Scientist: The target is a cytoplasmic protein from Gammaproteobacteria: MSTQGTYGDPKLMYKLANYRMPFGKHSNALLIDLPVAYLDWFSKKGFPSSELGELMRIVHETKADGMEHWLDRVRNPVSQV

The starting binder is a nanobody, numbered sequentially along its chain: QVQLQESGGGLVQPGGSLRLSCSASGSISSMDGVGWYRQALGKQRELVANIYGPGDINYIDSVKGRFTISRDNAKNMVYLQMNSLKPEDTAVYFCNAWGPSEDDDDEPEDYWGQGTQVTVSS

All structures and mutation effects here are computed predictions, not measurements.

Does the binder mutant Y52R/G53K weaken or strengthen association with the target?

Colleague: It is predicted to weaken it greatly. In the binder's CDR2, Y52 rests against target F23, F42, G46 and P48 and hydrogen-bonds to the backbone of K45 and G46, while binder G53 just grazes F23. The mutant has no reliable placement, but two long, positive side chains probably suit this largely nonpolar patch poorly. The starting design remains the parent sequence.

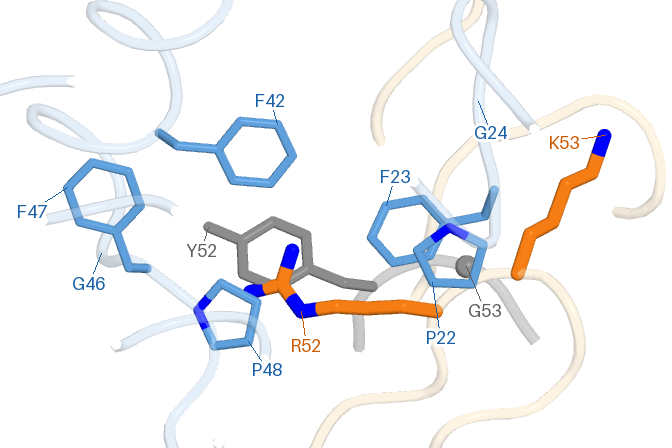
Y52R/G53K with target F23, F42, G46 and P48, showing old side chains in gray, new ones in orange and target residues in blue. In every panel, a dashed line is a polar contact in that particular model; the discussion ignores those that don't recur across predictions.

Scientist: Does G53S/S101D/D103S hurt or help binding?

Colleague: It hurts predicted binding, so it is dropped. Binder G53 only brushes target F23, and S101 and D103 in CDR3 have no consistent partner. The mutant's position on the target is uncertain, and the contacts don't explain the loss.

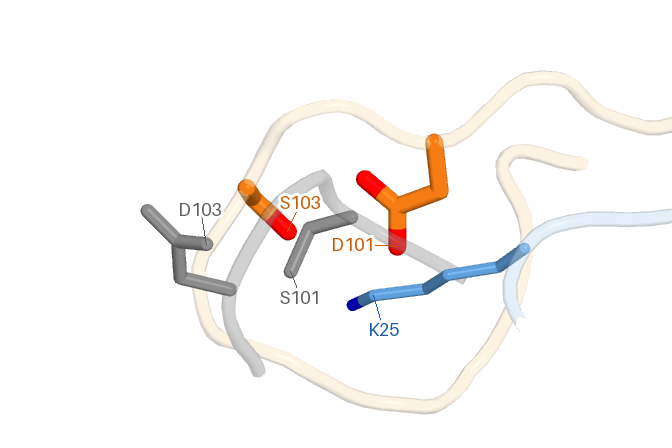
S101D and D103S with target K25.

Scientist: What happens to binding in the D56I/W98M/P108Y mutant?

Colleague: It is expected to fall sharply. In the parent sequence, which we keep, D56 touches target P48 and hydrogen-bonds to S50. In CDR3, W98 lies against target W41, F42 and K45, and binder P108 also meets W41. No dependable new contacts emerge. Losing the broad tryptophan ring or the hydrogen bond could matter, as could crowding by tyrosine.

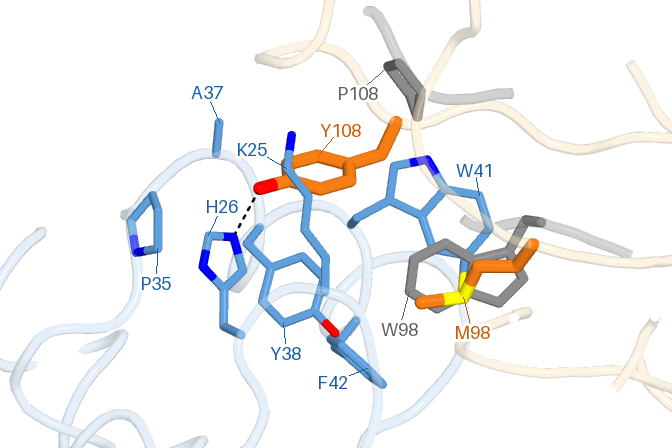
P108Y and W98M with target residues including Y38, W41 and F42.

Scientist: Is the effect of D32S/N96G/S101Q on affinity positive, negative or null?

Colleague: Strongly negative in the prediction, so none of these is kept. Binder D32, in CDR1, skims target F23, G24, K25 and Y38, while binder N96 hydrogen-bonds to target K45 and S101 has no steady partner. The mutant can't be placed confidently. Glycine has no side chain to offer that lysine and may loosen the base of CDR3, though its effect isn't isolated.

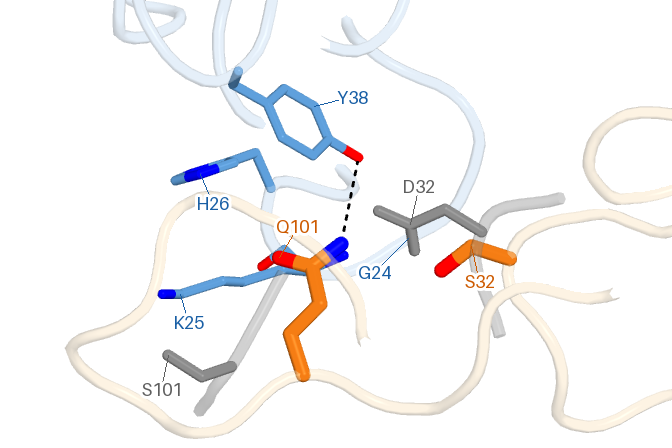
D32S and S101Q with target G24, K25, H26 and Y38.

Scientist: Explain briefly how D32G/Y52W changes binding.

Colleague: It erodes modelled binding, and the parent sequence stands. Binder D32 loses its lightly touching side chain, and the tyrosine against target F23, F42 and P48 becomes a larger ring without a hydroxyl. With no trustworthy pose, I can only suggest that being aromatic may not be enough at 52.

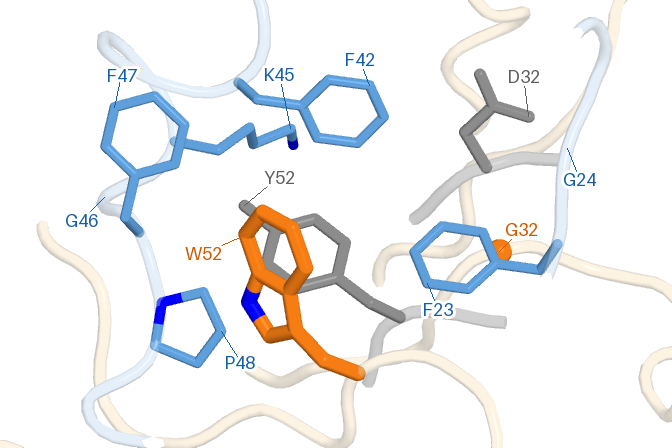
Y52W/D32G with target F23, G24, F42, K45 and P48.

Scientist: Does Y52G/G53I weaken or strengthen the association?

Colleague: It weakens the predicted association greatly and is set aside. The binder gives up the ring that covers target F23, F42, G46 and P48, and gains a branched side chain next door. The resulting arrangement is unclear, but isoleucine presumably can't replace the ring from there and may strain the CDR2 turn.

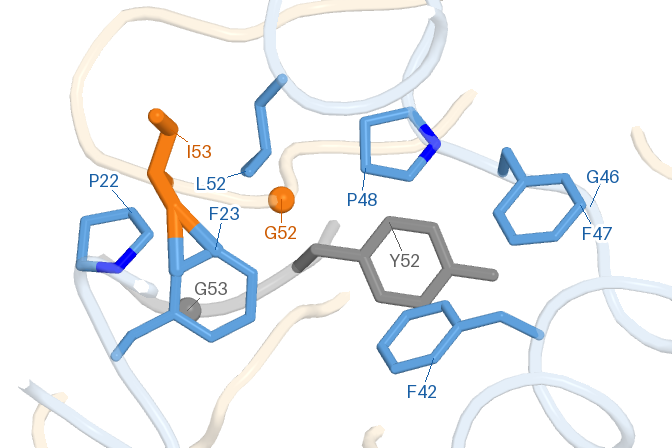
Y52G/G53I with target F23, F42, G46 and P48.

Scientist: Say whether Y52N/G53L/I57Y hurts or helps.

Colleague: It hurts computed binding, so the parent sequence is unchanged. Binder G53 and I57 only graze target F23 and S49, respectively, whereas Y52 is well engaged. The mutant finds no convincing pose. Asparagine can hydrogen-bond but lacks tyrosine's broad face, and larger neighbours apparently don't compensate.

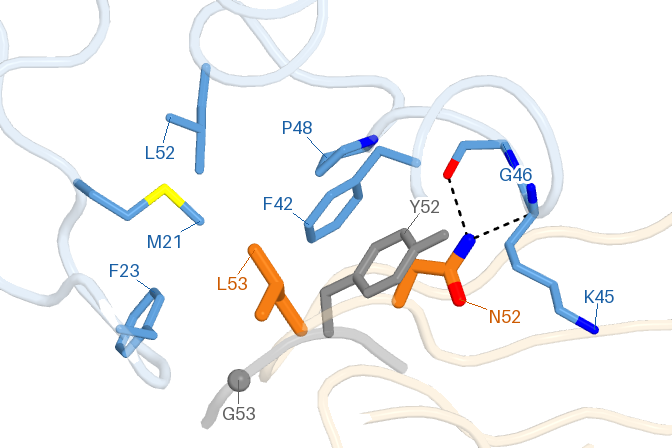
Y52N and G53L with target F23, F42, K45 and P48.

Scientist: What happens to binding with Y52S/N58L/D110E?

Colleague: It is predicted to drop steeply, and we discard the mutant. Besides Y52, this changes binder N58, which hydrogen-bonds to the backbone and side chain of target S49, and binder D110, which touches target W41 and forms a salt bridge with K45. The new contacts are uncertain. Serine lacks the ring, leucine can't make asparagine's hydrogen bonds, and glutamate holds its charge farther out, so any of them could contribute.

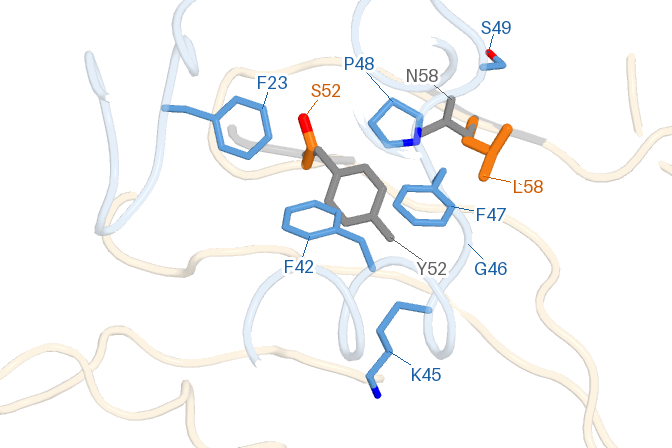
Y52S and N58L laid onto the parent sequence's pose, with target F23, F42, P48 and S49.

Scientist: Is the effect of S101G/E102P/P108I positive, negative or null?

Colleague: Positive for predicted affinity, and this becomes the parent sequence. Where binder P108 meets only target W41, I108 reaches K25, Y38 and W41, plausibly because a branched hydrocarbon covers those rings better. Positions 101 and 102 still have no steady contact, though they could reshape CDR3. Binder D32 gains a hydrogen bond to the backbone of target K25, and binder D106 settles against that lysine. Meanwhile, binder N58 loses its packing on target P48 and its hydrogen bonds to S49.

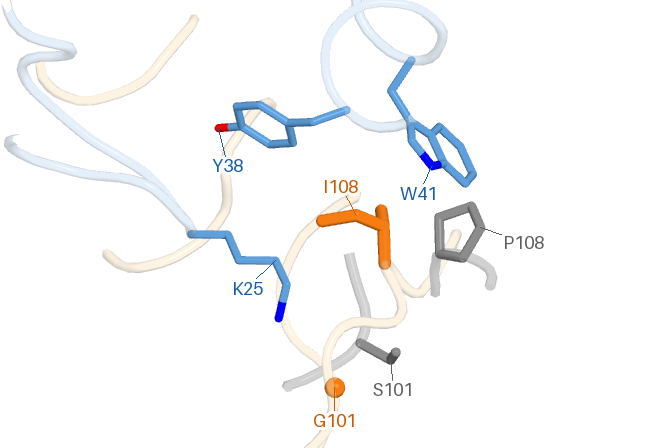
P108I and S101G with target K25, Y38 and W41.

Scientist: How does M31F/G55D change binding?

Colleague: It boosts predicted binding greatly, so both mutations join the parent sequence. Neither 31 in CDR1 nor 55 in CDR2 has a steady target contact before or after. Elsewhere, binder N58 recovers its packing on target P48 and its hydrogen bonds to S49. Binder Y52 loses contact with target F47, binder P54 leaves target F23, and the backbone of binder I57 loses a hydrogen bond to S49. The loops may be sitting differently, but the contacts don't show which mutation is responsible.

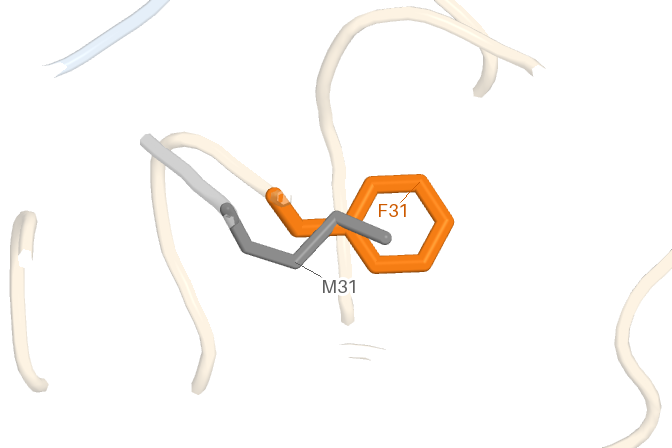
M31F, with no target residue close enough to draw.

Scientist: Does S29A/D104N weaken or strengthen the association?

Colleague: Neither, by the prediction, so it isn't adopted. Binder 29 in CDR1 and 104 in CDR3 lack steady target contacts in both versions, which may be why the hydroxyl and the negative charge seem dispensable.

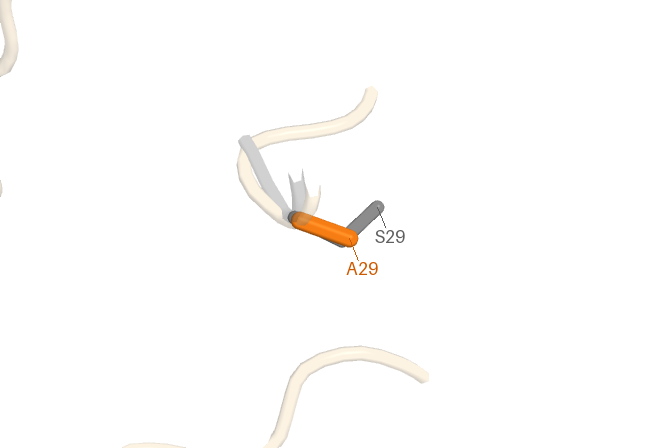
S29A, with no target residue within drawing range.

Scientist: Does Y52E/D56E/E107H hurt or help binding?

Colleague: It hurts modelled binding severely and goes no further. In the current parent sequence, Y52 still covers its patch and hydrogen-bonds to the backbone of target G46. Binder D56 now leans on target F23, and binder E107 brushes target K25. The mutant has no reliable pose. Burying glutamate's charge among nonpolar rings would probably be costly, although the other mutations may contribute.

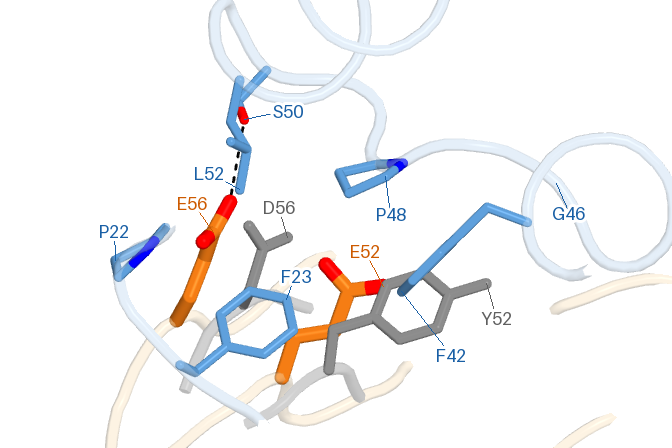
Y52E and D56E with target F23, F42, P48 and S50.

Scientist: What happens to binding in Y52M/D106Y?

Colleague: It is expected to go down a long way, so we keep the parent sequence. Binder M52 touches target F42, G46, F47 and P48, but lacks tyrosine's contact with F23 and its hydrogen bond to G46. Binder 106 trades its packing and backbone hydrogen bond with target K25 for contact with A37. Binder D32 loses its hold on target G24 and K25, and binder N50 its bond to the backbone of target K45. New contacts from binder P54, P100 and G101, to target F23, Y38 and K25 respectively, apparently don't compensate. Nonpolar contact alone may be insufficient at 52, but either mutation could drive the loss.

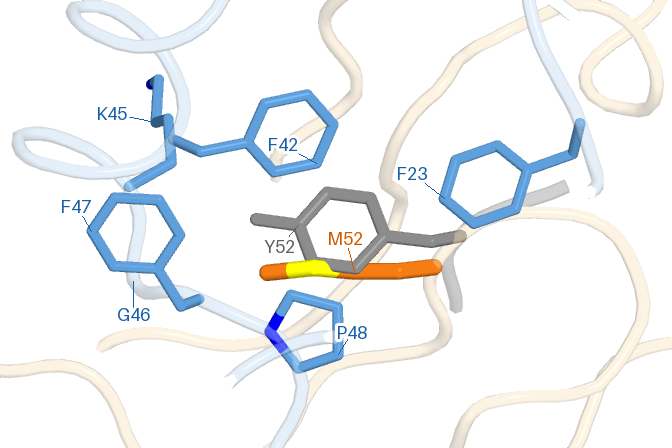
Y52M with target F23, F42, G46, F47 and P48.

Scientist: Is the effect of S30G/V34L/D104N on affinity positive, negative or null?

Colleague: About null, as computed, and the parent sequence stays. Binder 30 and 34 in CDR1, like 104, make no consistent target contact before or after, so these modest changes seem to be tolerated.

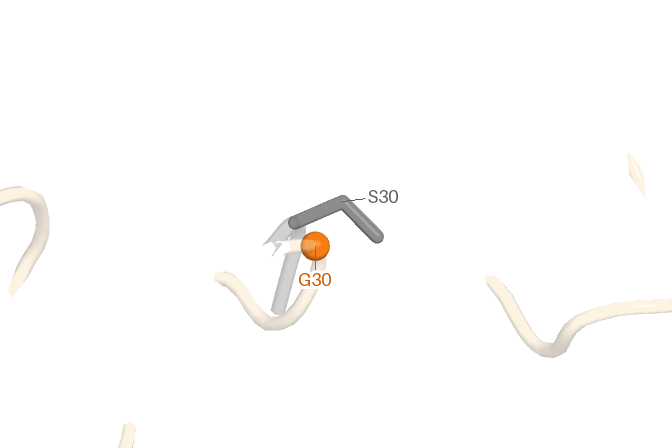
S30G, with no target residue near enough to show.

Scientist: How does G99T/D104N change binding?

Colleague: It erodes predicted binding and isn't kept. Binder 99 has no steady contact either way, while N104 now grazes target K25. Binder P100 gains target Y38, and binder G101 and D105 gain a backbone hydrogen bond and a salt bridge, respectively, with K25. However, binder W98 loses target Y38, D110 loses target W41, and D106 loses its backbone bond to K25. Since D104N appears in neutral mutants, I suspect that threonine distorts the loop beside W98.

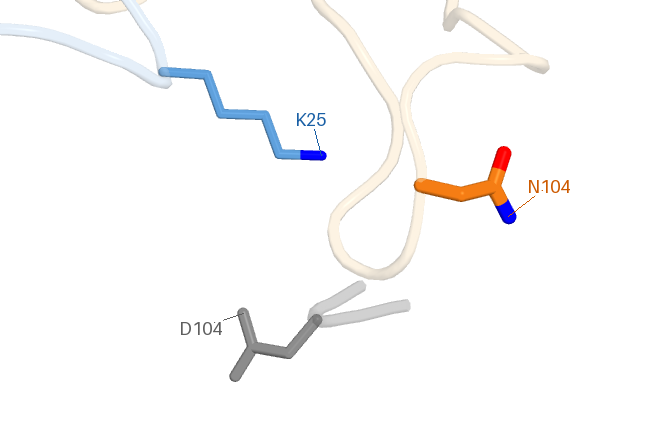
D104N with target K25, the old binder laid onto the new pose.

Scientist: Does D104N/E109D weaken or strengthen the association?

Colleague: It is predicted to do neither, leaving the parent sequence in place. Neither CDR3 position engages the target steadily in either version. Binder D105 adds a backbone hydrogen bond to target K25, so an extra contact need not mean a better design.

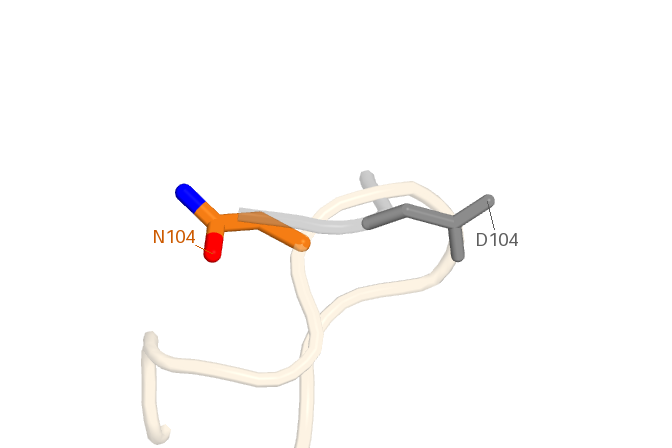
D104N, with no target residue close enough to appear.

Scientist: Say whether G101S/P102E/E109D hurts or helps.

Colleague: Neither: modelled binding is about the same, and the parent sequence holds. The restored S101 and E102 now skim target K25, binder 109 stays unengaged, and D106 loses its backbone bond to K25. Undoing two of the mutations in S101G/E102P/P108I without clear cost suggests that P108I is the useful one, though the surrounding sequence differs here.

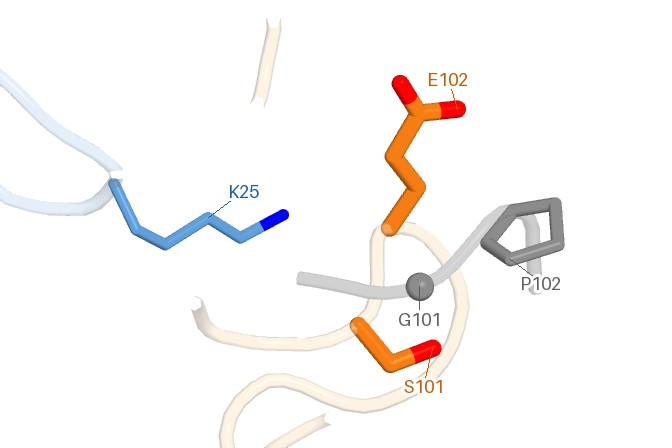
G101S and P102E with target K25.

Scientist: What happens to binding with D55V/P102E/E109D?

Colleague: It is predicted to go down, so the mutant is dropped. None of these binder positions has a steady target contact before or after, and contacts offer no explanation. P102E and E109D are tolerated in the previous mutant, which points toward D55V. Aspartate may suit the CDR2 turn better than a branched, hydrophobic valine.

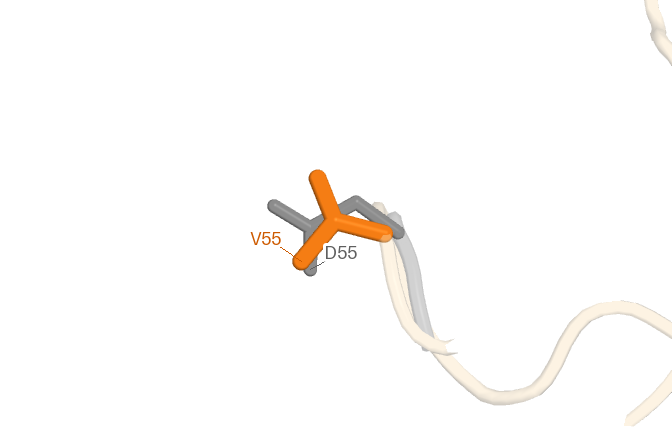
D55V, with no target residue near enough to draw.

Scientist: Which design is best overall?

Colleague: The one carrying M31F/G55D/S101G/E102P/P108I. It is predicted to bind far better than the start, with moderate confidence in its interface: QVQLQESGGGLVQPGGSLRLSCSASGSISSFDGVGWYRQALGKQRELVANIYGPDDINYIDSVKGRFTISRDNAKNMVYLQMNSLKPEDTAVYFCNAWGPGPDDDDEIEDYWGQGTQVTVSS

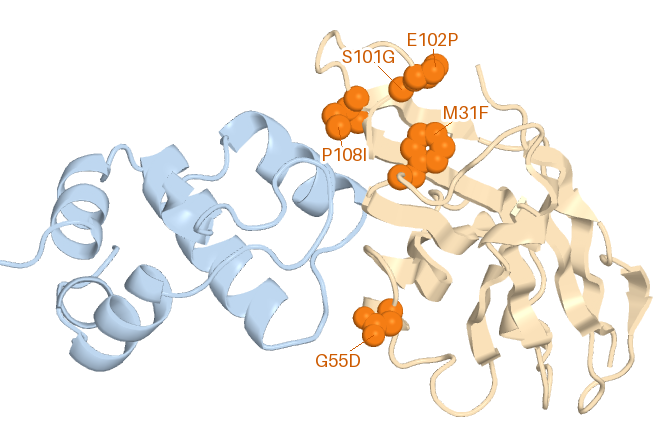
The whole final complex, with the target in pale blue, the binder in pale orange and side chains that differ from the start as orange spheres.

Scientist: What does this target want from a binder?

Colleague: The predictions favor covering its aromatic surface. That means tyrosine at binder 52, with its ring against target F23, F42 and P48 and a hydrogen bond to the backbone of G46. It also means tryptophan at binder 98 against target Y38, W41, F42 and K45, and probably a branched nonpolar residue such as isoleucine at binder 108, against Y38 and W41.

Around that core, they favor polar partners. Target K45 takes a salt bridge from binder D110 and a hydrogen bond from N96, while its backbone bonds to binder Y37 and N50. Binder N58 hydrogen-bonds to target S49, binder D32 to target Y38 and the K25 backbone, and the backbone of binder D106 to K25. The binder's F31 and D55 are favored as a pair, perhaps for loop shape.

The predictions argue against replacing binder Y52, enlarging G53 or G99, or stripping away W98 and the partners of target K45, though all those changes come bundled with others. Modest changes at binder 29, 30, 34, 104 and 109 appear to offer little either way.